The target is a DUF3455 domain-containing protein from Kineosporia; its sequence, which may be one domain of the full protein, is: MKISTRTLRVVVALGLTMTAGLATAGAAQSSAQSSAQSSAQSSAQSSAQSSAQSSAQSSAQSSAEPSAPWSARSPLPAAAQSSARPSSVPANLVPPAGNREVARFRATGVQVYRCTGGAWVFLEPAARLAGFATATHRPVQAVHFRGPSWESLDDGSLVEAASIASSPVEGSIPQLLLRATTTRGDGLFGSVTYVQRLDTTGGVAPVGACADGATQGVAYTAAYRFYAAG

The binder is an 87-residue minibinder, and the starting design is: DIRVTAYFVELSDDRYLLTVSIVDEDGDENVIILYLEGDKIVSEIGDGDYEVVSVRFDDDDGEYVVVRLRDKDGDELEIRVKKRKRR

A model of the two together, with the target as the first chain:
């Protein structure tokens, strides 16, 4: 008595991570200048801004764009497209000497805005990070949320940081250097001194009027690198 | 024959990130990202083969969430995800 070929399948997921670390530097981005007004806390602005309907942008980027077909059926990684190679970390975003990279991630998520006083005001990021610890190449996962902060899903360590420098990306939230202000725990993030947000796409605040209390997440991607003294 | 990976994480203050990655039979990955306040979907990213139908907590302690998805053929699936403990 099936209505058609419809099948209800229940899968119990326990947060098992595939070693998905596939982030060859296939960091594809689009740039859009962020400038939203706003509303903007500076660190929030430096972490997130959005312009247009992100849903339209994110649809175009995540579903239809040729940006990552090979993860599904692409035959060859595009070595010539390794633009994520230190392809130009702006000089003002380089951590001070004496800091070394301890992890890097690819992030996918949203910059969340809430309508206050008829305008979209940045609330927080919410993103999943997948990457690896640099010294061991061990796959690691993290989550990114208000503070702004990052917390390891593997060991529970956390870092909170504040933006100290930015570099605009047209059509997108800017790239950032952030200095750690608080760390928690002894794990991956517990000794972080600086965070970089690089290769950003999307995330810019919505434009136009809004009803107070409405909340909207605007899709963004980024590369994050984490540093510690030594 | 599909492969599903999901994370359900409380960010703070009754706000959640729920991510679902589905690799279908053709090997194509579809990623769905939900930002929740309580069990209310506030923001959704997911423009692959799946539409989010609903999200709800599946226990009194908030340990599990159930997300219901619909594929392009109209077939639905439910994914029950245990909340990952944050430190």
């Amino acid at each position: 008595m099936k209505i058609s070929t419809r099948t209800l399948r229940v899968v119990v997921a326990l947060g098992l991570t595939m070693t998905a670390g596939l982030a060859t530097a296939g960091a594809a981005q689009s740039s859009a200048q962020s400038s939203a007004q706003s509303s903007a806390q500076s660190s929030a602005q430096s972490s997130a801004q959005s312009s247009a309907q992100s849903s339209a942008q994110s649809s175009a980027q995540s579903s239809a764009e040729p940006s990552a077909p090979w993860s599904a059926r692409s035959p060859l990684p595009a070595a010539a497209q390794s633009s994520a190679r230190p392809s130009s970390v702006p000089a003002n975003l380089v951590p001070p000497a004496g800091n070394r990279e301890v992890a890097r991630f690819r992030a996918t998520g949203v910059q969340v805005y809430r309508c206050t006083g008829g305008a979209w005001v940045f609330l927080e990021p919410a993103a999943r990070l997948a990457g690896f610890a640099t010294a061991t190449h061990r796959p690691v996962q993290a989550v990114h949320f208000r503070g702004p902060s990052w917390e390891s899903l593997d060991d529970g360590s956390l870092v909170e940081a504040a933006s100290i420098a930015s570099s605009p990306v047209e059509g997108s939230i800017p790239q950032l250097l952030l200095r750690a202000t608080t760390t928690r725990g002894d794990g991956l993030f517990g000794s972080v001194t600086y965070v970089q947000r690089l290769d950003t796409t999307g995330g810019v605040a919505p434009v136009g009027a809004c009803a107070d209390g409405a909340t909207q997440g605007v899709a963004y991607t980024a590369a994050y690198r984490f540093y510690a003294a030594g | 024959d599909i492969r599903v990976t999901a994370y359900f994480v409380e960010l703070s203050d009754d706000r959640y990130l729920l991510t679902v990655s589905i690799v279908d039979e053709d090997g194509d990955e579809n990623v769905i990202i939900l930002y929740l306040e309580g069990d209310k979907i506030v923001s959704e990213i997911g423009d692959g083969d799946y539409e989010v139908v609903s999200v709800r907590f599946d226990d009194d302690d908030g340990e599990y969430v159930v997300v219901r998805l619909r594929d392009k053929d109209g077939d639905e699936l439910e994914i029950r995800v245990k909340k990952r403990k944050r430190r």

All structures and binding outcomes described here are computed predictions; none was measured in an assay.

## Trial 1: I79V

The I79V mutant trimmed an isoleucine on the binder's strand 7 to valine, and its predicted binding was unchanged. Neither Ile79 nor Val79 held a steady contact with the target, so the small loss of bulk probably had little to act on. The modelled pose also differed, which makes a residue-by-residue comparison loose. The starting design remained the baseline.

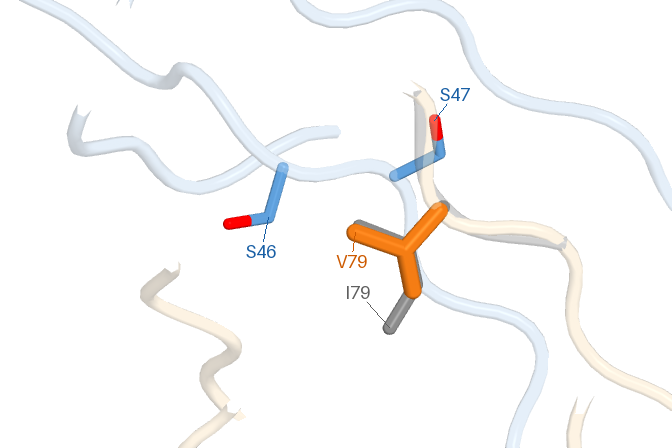
Close-up of I79V, with the old side chain in gray, the new one in orange and the target's Ser46 and Ser47 in blue. These views use one predicted model apiece and draw its polar contacts as dashes; the description keeps to bonds found in a majority of the models.

## Trial 2: V9L and V31E

This mutant combined V9L on strand 1 with V31E on strand 3, and it was predicted to bind more tightly than the starting design. Leu9 stayed packed against the target's Val143, as Val9 had been, and its larger nonpolar side chain may have covered more surface. Residue 31 had no steady target contact as valine or as glutamate. Elsewhere, the binder's Arg15 lost its salt bridge with the target's Glu124 and came close to Arg114, a like charge, while Ser43 gained packing on Gly217. Because the changes came together, neither can claim the gain. Both were carried into the new baseline.

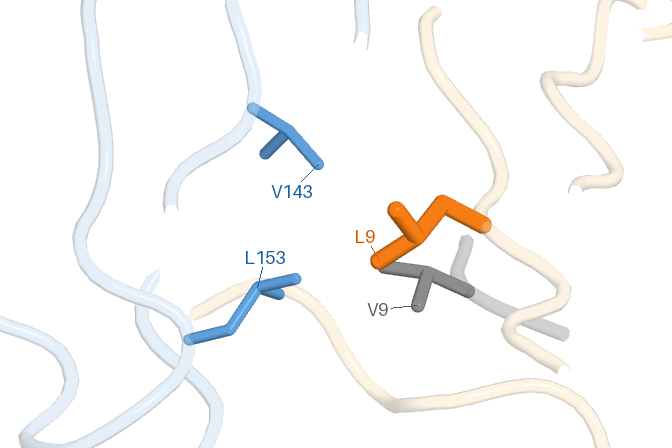
Close-up of V9L with the target's Val143 and Leu153.

## Trial 3: R86T and R87I

Two arginines in the binder's C-terminal tail were replaced, by R86T and R87I, and predicted binding was level with the baseline. Arg86 had packed on the target's Phe145, and Thr86 still did. Arg87 had only a light contact with Arg184, whereas Ile87 packed on Phe145. Continued cover of Phe145 may explain why losing two positive charges cost so little. The baseline stood.

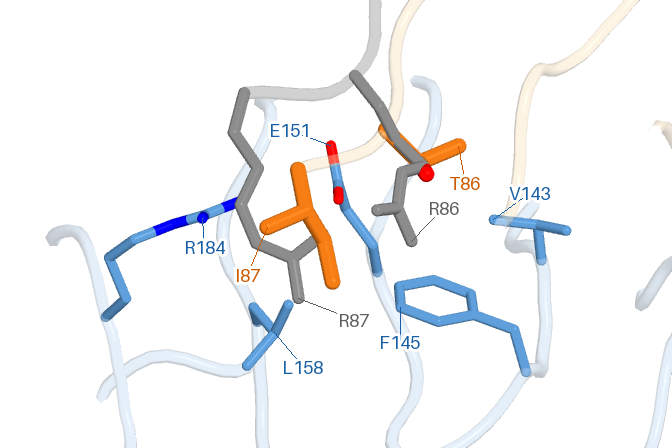
Close-up of R86T and R87I with the target's Val143, Phe145, Glu151, Leu158 and Arg184.

## Trial 4: R3S and R68M

With R3S on strand 1 and R68M on strand 6, the mutant was expected to bind about as well as the baseline, which was kept. Arg3 had packed on the target's Thr17; the shorter Ser3 made only passing contact with Met18 and Thr19. Arg68 had grazed Leu8, and Met68 held nothing steady. Arg15 regained its salt bridge with Glu124, but Tyr7 lost its packing on Gly15. Opposing effects could be hidden in this pair, and the contacts do not separate them.

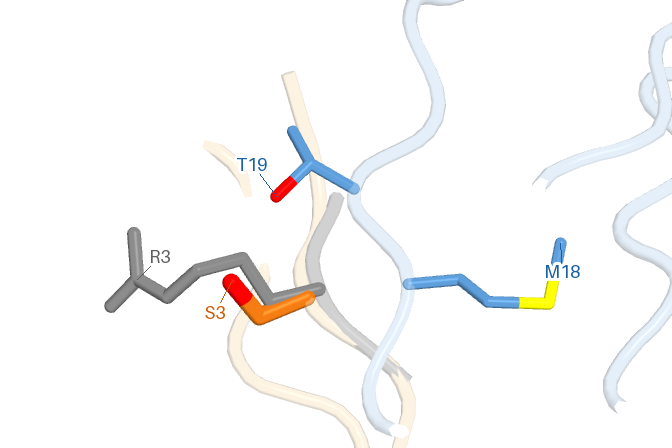
Close-up of R3S with the target's Met18 and Thr19.

## Trial 5: R15Q and Y35H

R15Q on strand 2 and Y35H on strand 3 were made together, and the mutant was predicted to bind far more weakly. In the baseline, Arg15 packed on the target's Leu123 despite sitting near Arg114, while Gln15 made only slight contacts. Tyr35 had packed on Val110, Val112, Glu124 and Ala126 and hydrogen-bonded to Glu124; His35 kept only the two valines. The smaller, more polar ring probably covered less of this patch, but the pair alone cannot divide the loss between its two changes. The baseline was unchanged.

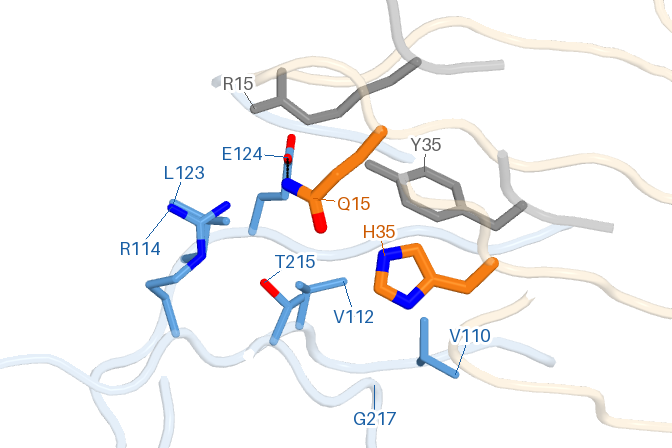
Close-up of R15Q and Y35H with the target's Val110, Val112, Arg114, Leu123, Glu124, Thr215 and Gly217.

## Trial 6: T5K

The T5K mutant, altered on strand 1, was expected to be a weaker binder than the baseline. Thr5 had hydrogen-bonded to the target's Thr17. Lys5 lost that bond and made only light contact with Gln141, and Ser12 stopped packing on Arg146. A long, charged side chain was probably a poor substitute for a small polar one here. The change was not kept.

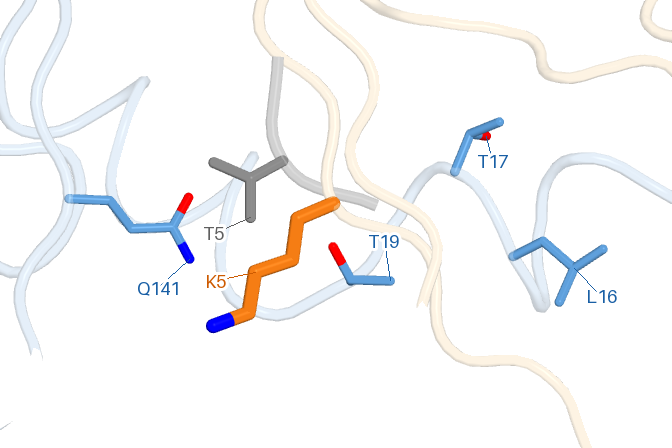
Close-up of T5K with the target's Leu16, Thr17, Thr19 and Gln141.

## Trial 7: R15E

R15E reversed the charge at position 15, and predicted binding was greatly reduced. Arg15's packing on the target's Leu123 disappeared. Glu15 formed a salt bridge with Arg146 but also sat close to Glu124, a like charge. Tyr35 lost its packing on Glu124 as well. Repulsion from Glu124 may have outweighed the new salt bridge. The baseline still carried Arg15.

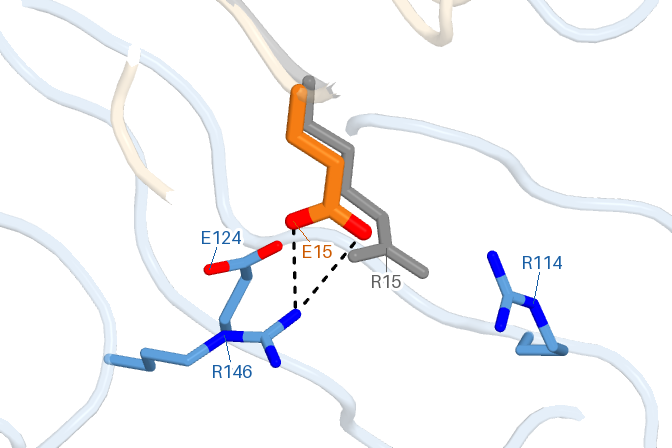
Close-up of R15E with the target's Arg114, Glu124 and Arg146.

## Trial 8: E78S

Changing Glu78 on strand 7 to serine left predicted binding essentially where it was. Glu78 had packed on the target's Leu8 and paired through its backbone with Arg9 and Val11; Ser78 held no steady contact. Arg15 gained a salt bridge with Glu124, while Tyr7 lost its packing on Gly15. The contacts do not fully explain why the mutant held level. The baseline stayed in place.

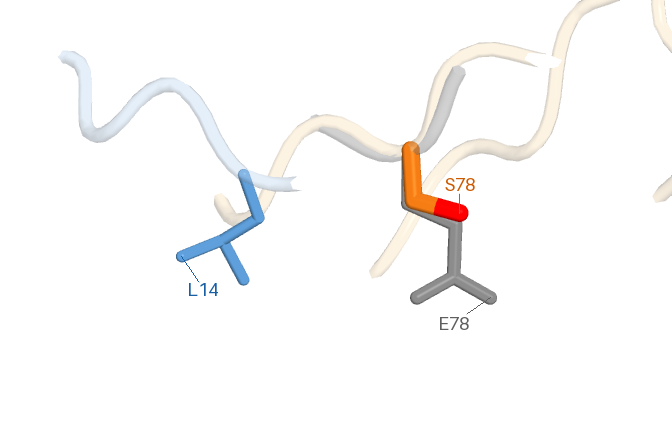
Close-up of E78S with the target's Leu14.

## Trial 9: R15Q

Here R15Q was tested alone, and the mutant was predicted to bind more weakly than the baseline. Gln15 made only slight contact with the target's Glu124, in place of Arg15's packing on Leu123. Tyr35 again lost its contact with Glu124, though Leu11 gained packing on Ala126. Losing the longer, positively charged side chain was therefore costly by itself. The drop was smaller than when Y35H came along, which suggests that Y35H added to the earlier loss. Arg15 was retained.

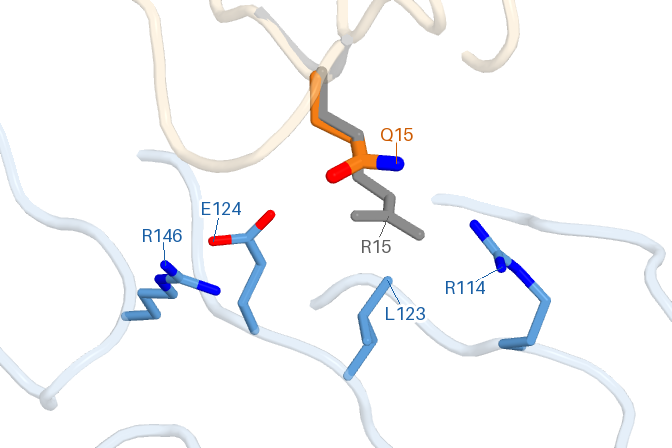
Close-up of R15Q with the target's Arg114, Leu123, Glu124 and Arg146.

## Trial 10: T19I

T19I, on strand 2, improved predicted binding over the baseline. Thr19 had both packed on the target's Arg128 and hydrogen-bonded to it; Ile19 kept only the packing. The larger nonpolar side chain may have covered Arg128 better, while Tyr7 picked up a hydrogen bond to the same arginine. Ile2 also gained packing on Leu22, and Ala6 on Val12, although Ile33 lost its contact with Thr108. The change joined V9L and V31E in the new baseline.

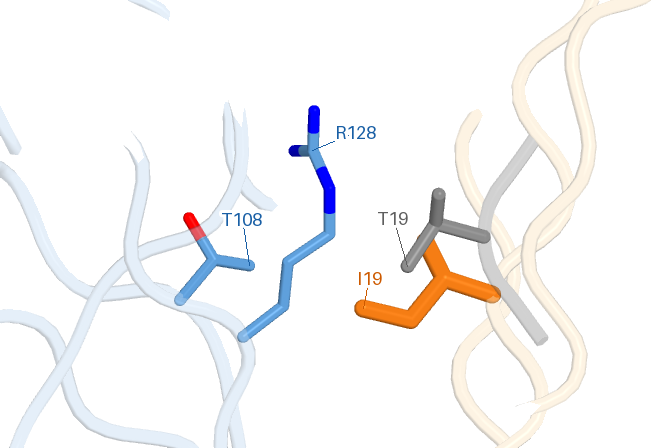
Close-up of T19I with the target's Thr108 and Arg128.

## Trial 11: S21Q

The S21Q mutant, also changed on strand 2, was predicted to bind more tightly than the baseline. Ser21 had no steady target contact, whereas Gln21 hydrogen-bonded to the target's Gln141. The longer polar side chain probably allowed that contact. Tyr7 shifted its hydrogen bond from Arg128 to Gln141 and packed on Leu153, while Arg3 packed on Thr17. S21Q was added to the baseline.

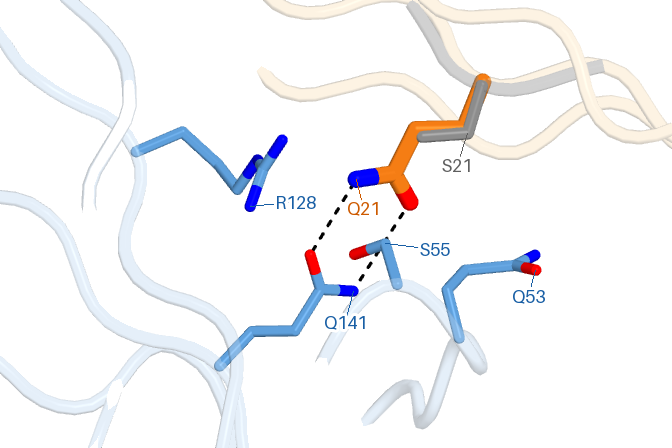
Close-up of S21Q with the target's Gln53, Ser55, Arg128 and Gln141.

## Trial 12: E10D and I79L

This mutant paired E10D on strand 1 with I79L on strand 7, and no real change in binding was predicted. Residue 10 had no steady contact in either form. Ile79 had touched the target's Val10 and Val12 lightly, and Leu79 held neither steadily. Val4 lost its packing on Val10, and Lys82 lost a backbone hydrogen bond with Val12, so the contacts do not account for the level result. The baseline was left as it was.

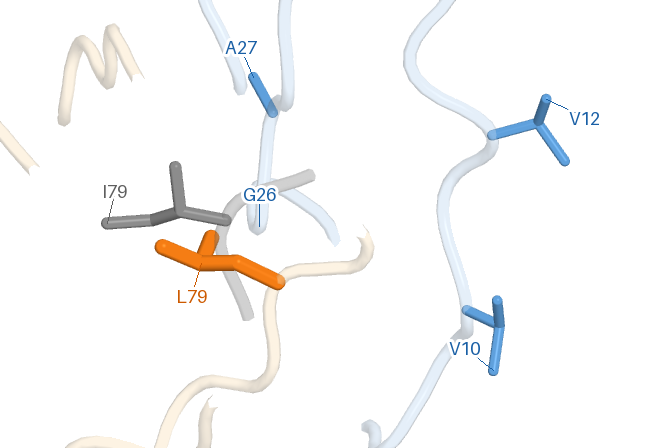
Close-up of I79L with the target's Val10, Val12, Gly26 and Ala27.

## Trial 13: E44D

E44D shortened an acidic side chain on strand 4, and the mutant was expected to match the baseline. Neither Glu44 nor Asp44 made a steady target contact, and the charge was the same, so little effect is unsurprising. Tyr7 did lose its hydrogen bond to Gln141 as the pose shifted. The baseline did not change.

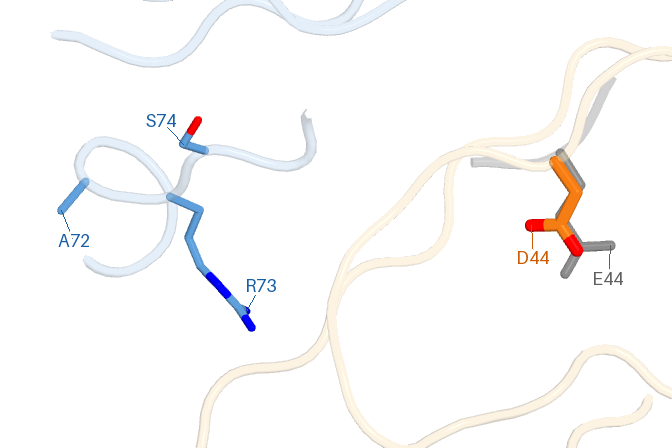
Close-up of E44D with the target's Ala72, Arg73 and Ser74.

## Trial 14: E78A

Position 78 was changed again, this time by E78A, with predicted binding again unchanged. Glu78 had formed a salt bridge with the target's Arg9 and backbone hydrogen bonds with Leu8 and Val10. Ala78 lost the salt bridge, packed on Leu8 and paired through its backbone with Arg9 and Val11. Together with E78S, this suggests that the glutamate's charge is dispensable. Glu78 stayed in the baseline.

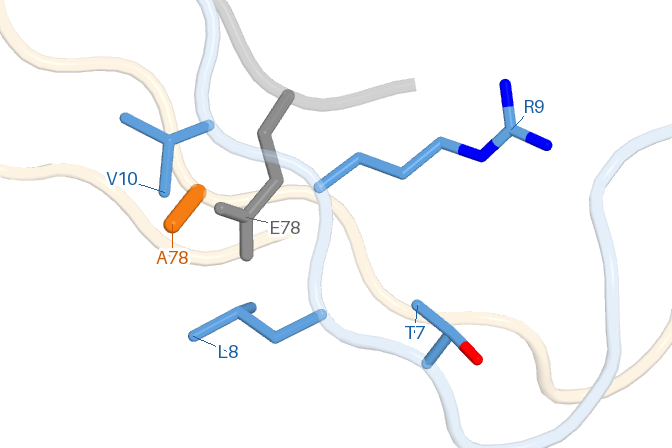
Close-up of E78A with the target's Thr7, Leu8, Arg9 and Val10.

## Trial 15: S43I

S43I, on strand 4, was predicted to weaken binding relative to the baseline. The side chain of Ser43 had hydrogen-bonded to the backbone of the target's Gly217. Ile43 gave up that bond but packed on Val110, Val112 and Gly217. Extra nonpolar contact apparently did not repay the loss of the small polar group, although Ala6 and Tyr7 also lost contacts. Serine was kept.

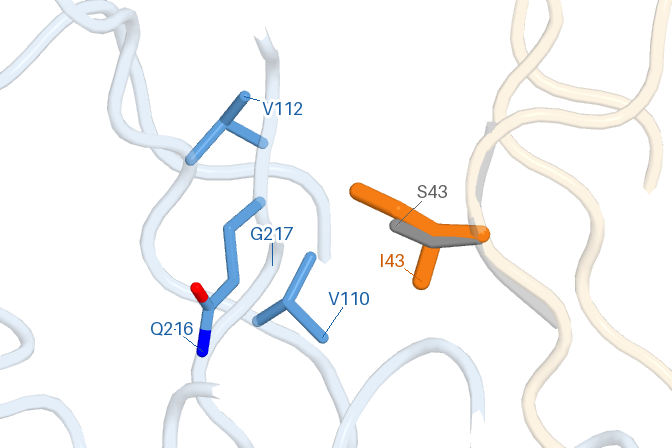
Close-up of S43I with the target's Val110, Val112, Gln216 and Gly217.

## Trial 16: R86S

R86S removed a positive charge from the tail, and the mutant was predicted to bind about as well as the baseline. Arg86 had formed a salt bridge with the target's Glu151; Ser86 had no steady contact. Arg15 gained a salt bridge with Glu124, while Arg80 and Lys82 lost backbone hydrogen bonds. The charge at position 86 probably contributes little. Arg86 remained in the baseline.

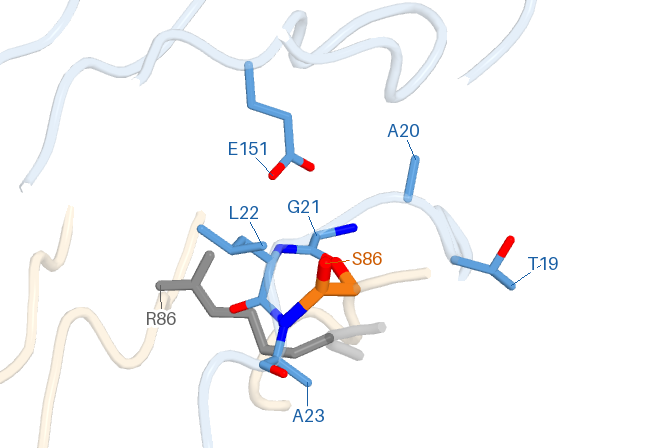
Close-up of R86S with the target's Thr19, Ala20, Gly21, Leu22, Ala23 and Glu151.

## Trial 17: E44K

E44K reversed the charge at position 44, yet predicted binding held steady. Glu44 had no steady contact, and Lys44 only brushed the target's Ser58. With so little contact, even the sign of the charge seems to matter little here. Arg15 also gained a salt bridge with Glu124. The baseline was retained.

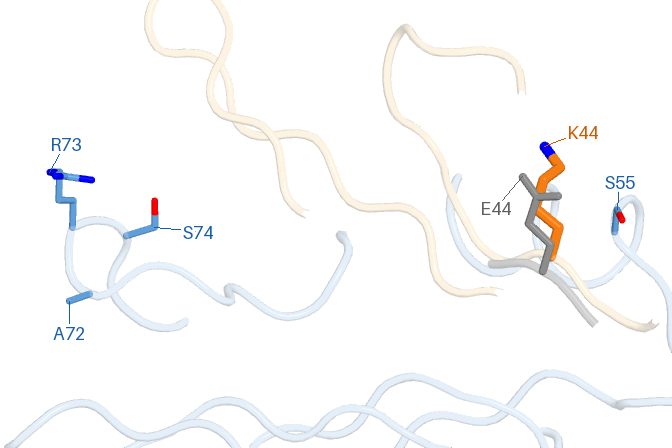
Close-up of E44K with the target's Ser55, Ala72, Arg73 and Ser74.

## Trial 18: E63D

In the E63D mutant, a loop glutamate became aspartate, and predicted binding was unchanged. Neither residue held a steady target contact, and the charge was preserved, which probably explains the result. The baseline stood.

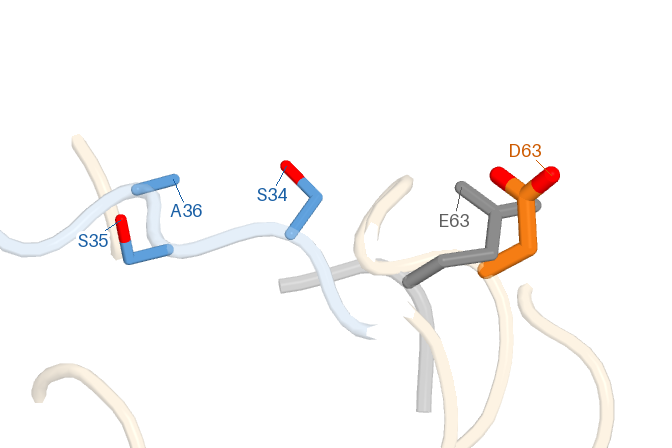
Close-up of E63D with the target's Ser34, Ser35 and Ala36.

## The best design

The best design was the S21Q mutant, which carried V9L, V31E, T19I and S21Q. It was predicted to bind far more tightly than the starting design, with a confidently modelled interface. Its sequence is: DIRVTAYFLELSDDRYLLIVQIVDEDGDENEIILYLEGDKIVSEIGDGDYEVVSVRFDDDDGEYVVVRLRDKDGDELEIRVKKRKRR

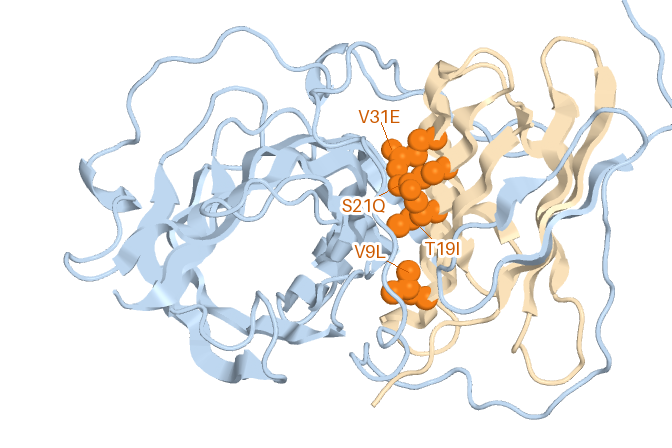
The whole final complex, with the target in pale blue, the binder in pale orange and the side chains that differ from the start as orange spheres.

## What this target wants from a binder

The predictions favor a nonpolar core on the binder's strands. In the final model, Leu9 and Leu17 packed on the target's Val143, Leu11 on Phe145, and Val42 and Ile45 along the Thr215 and Gly109 region. Of these, only position 9 was varied, and its leucine arrived with V31E, so its own value is unproven. Glu31 formed a salt bridge with Arg128 in the final model, but it shares that uncertainty.

Position 19 favored isoleucine over threonine against Arg128, and position 21 favored glutamine, which could hydrogen-bond to Gln141. Positions 5 and 43 favored their small polar residues, threonine and serine; lysine at 5 and isoleucine at 43 were both predicted to weaken binding.

Arginine is the best choice tested at position 15, even with Arg114 and Arg146 nearby. Glutamine was worse and glutamate far worse, so a negative charge beside Glu124 is best avoided. Tyrosine at 35 is worth keeping for its broad packing and its hydrogen bond to Glu124, though histidine was tested only alongside R15Q.

Positions 44, 63, 78, 79 and 86 tolerated the changes tried, so they offer freedom but little expected gain. The better predictions came from changes on the central strands, where side chains could meet the target directly.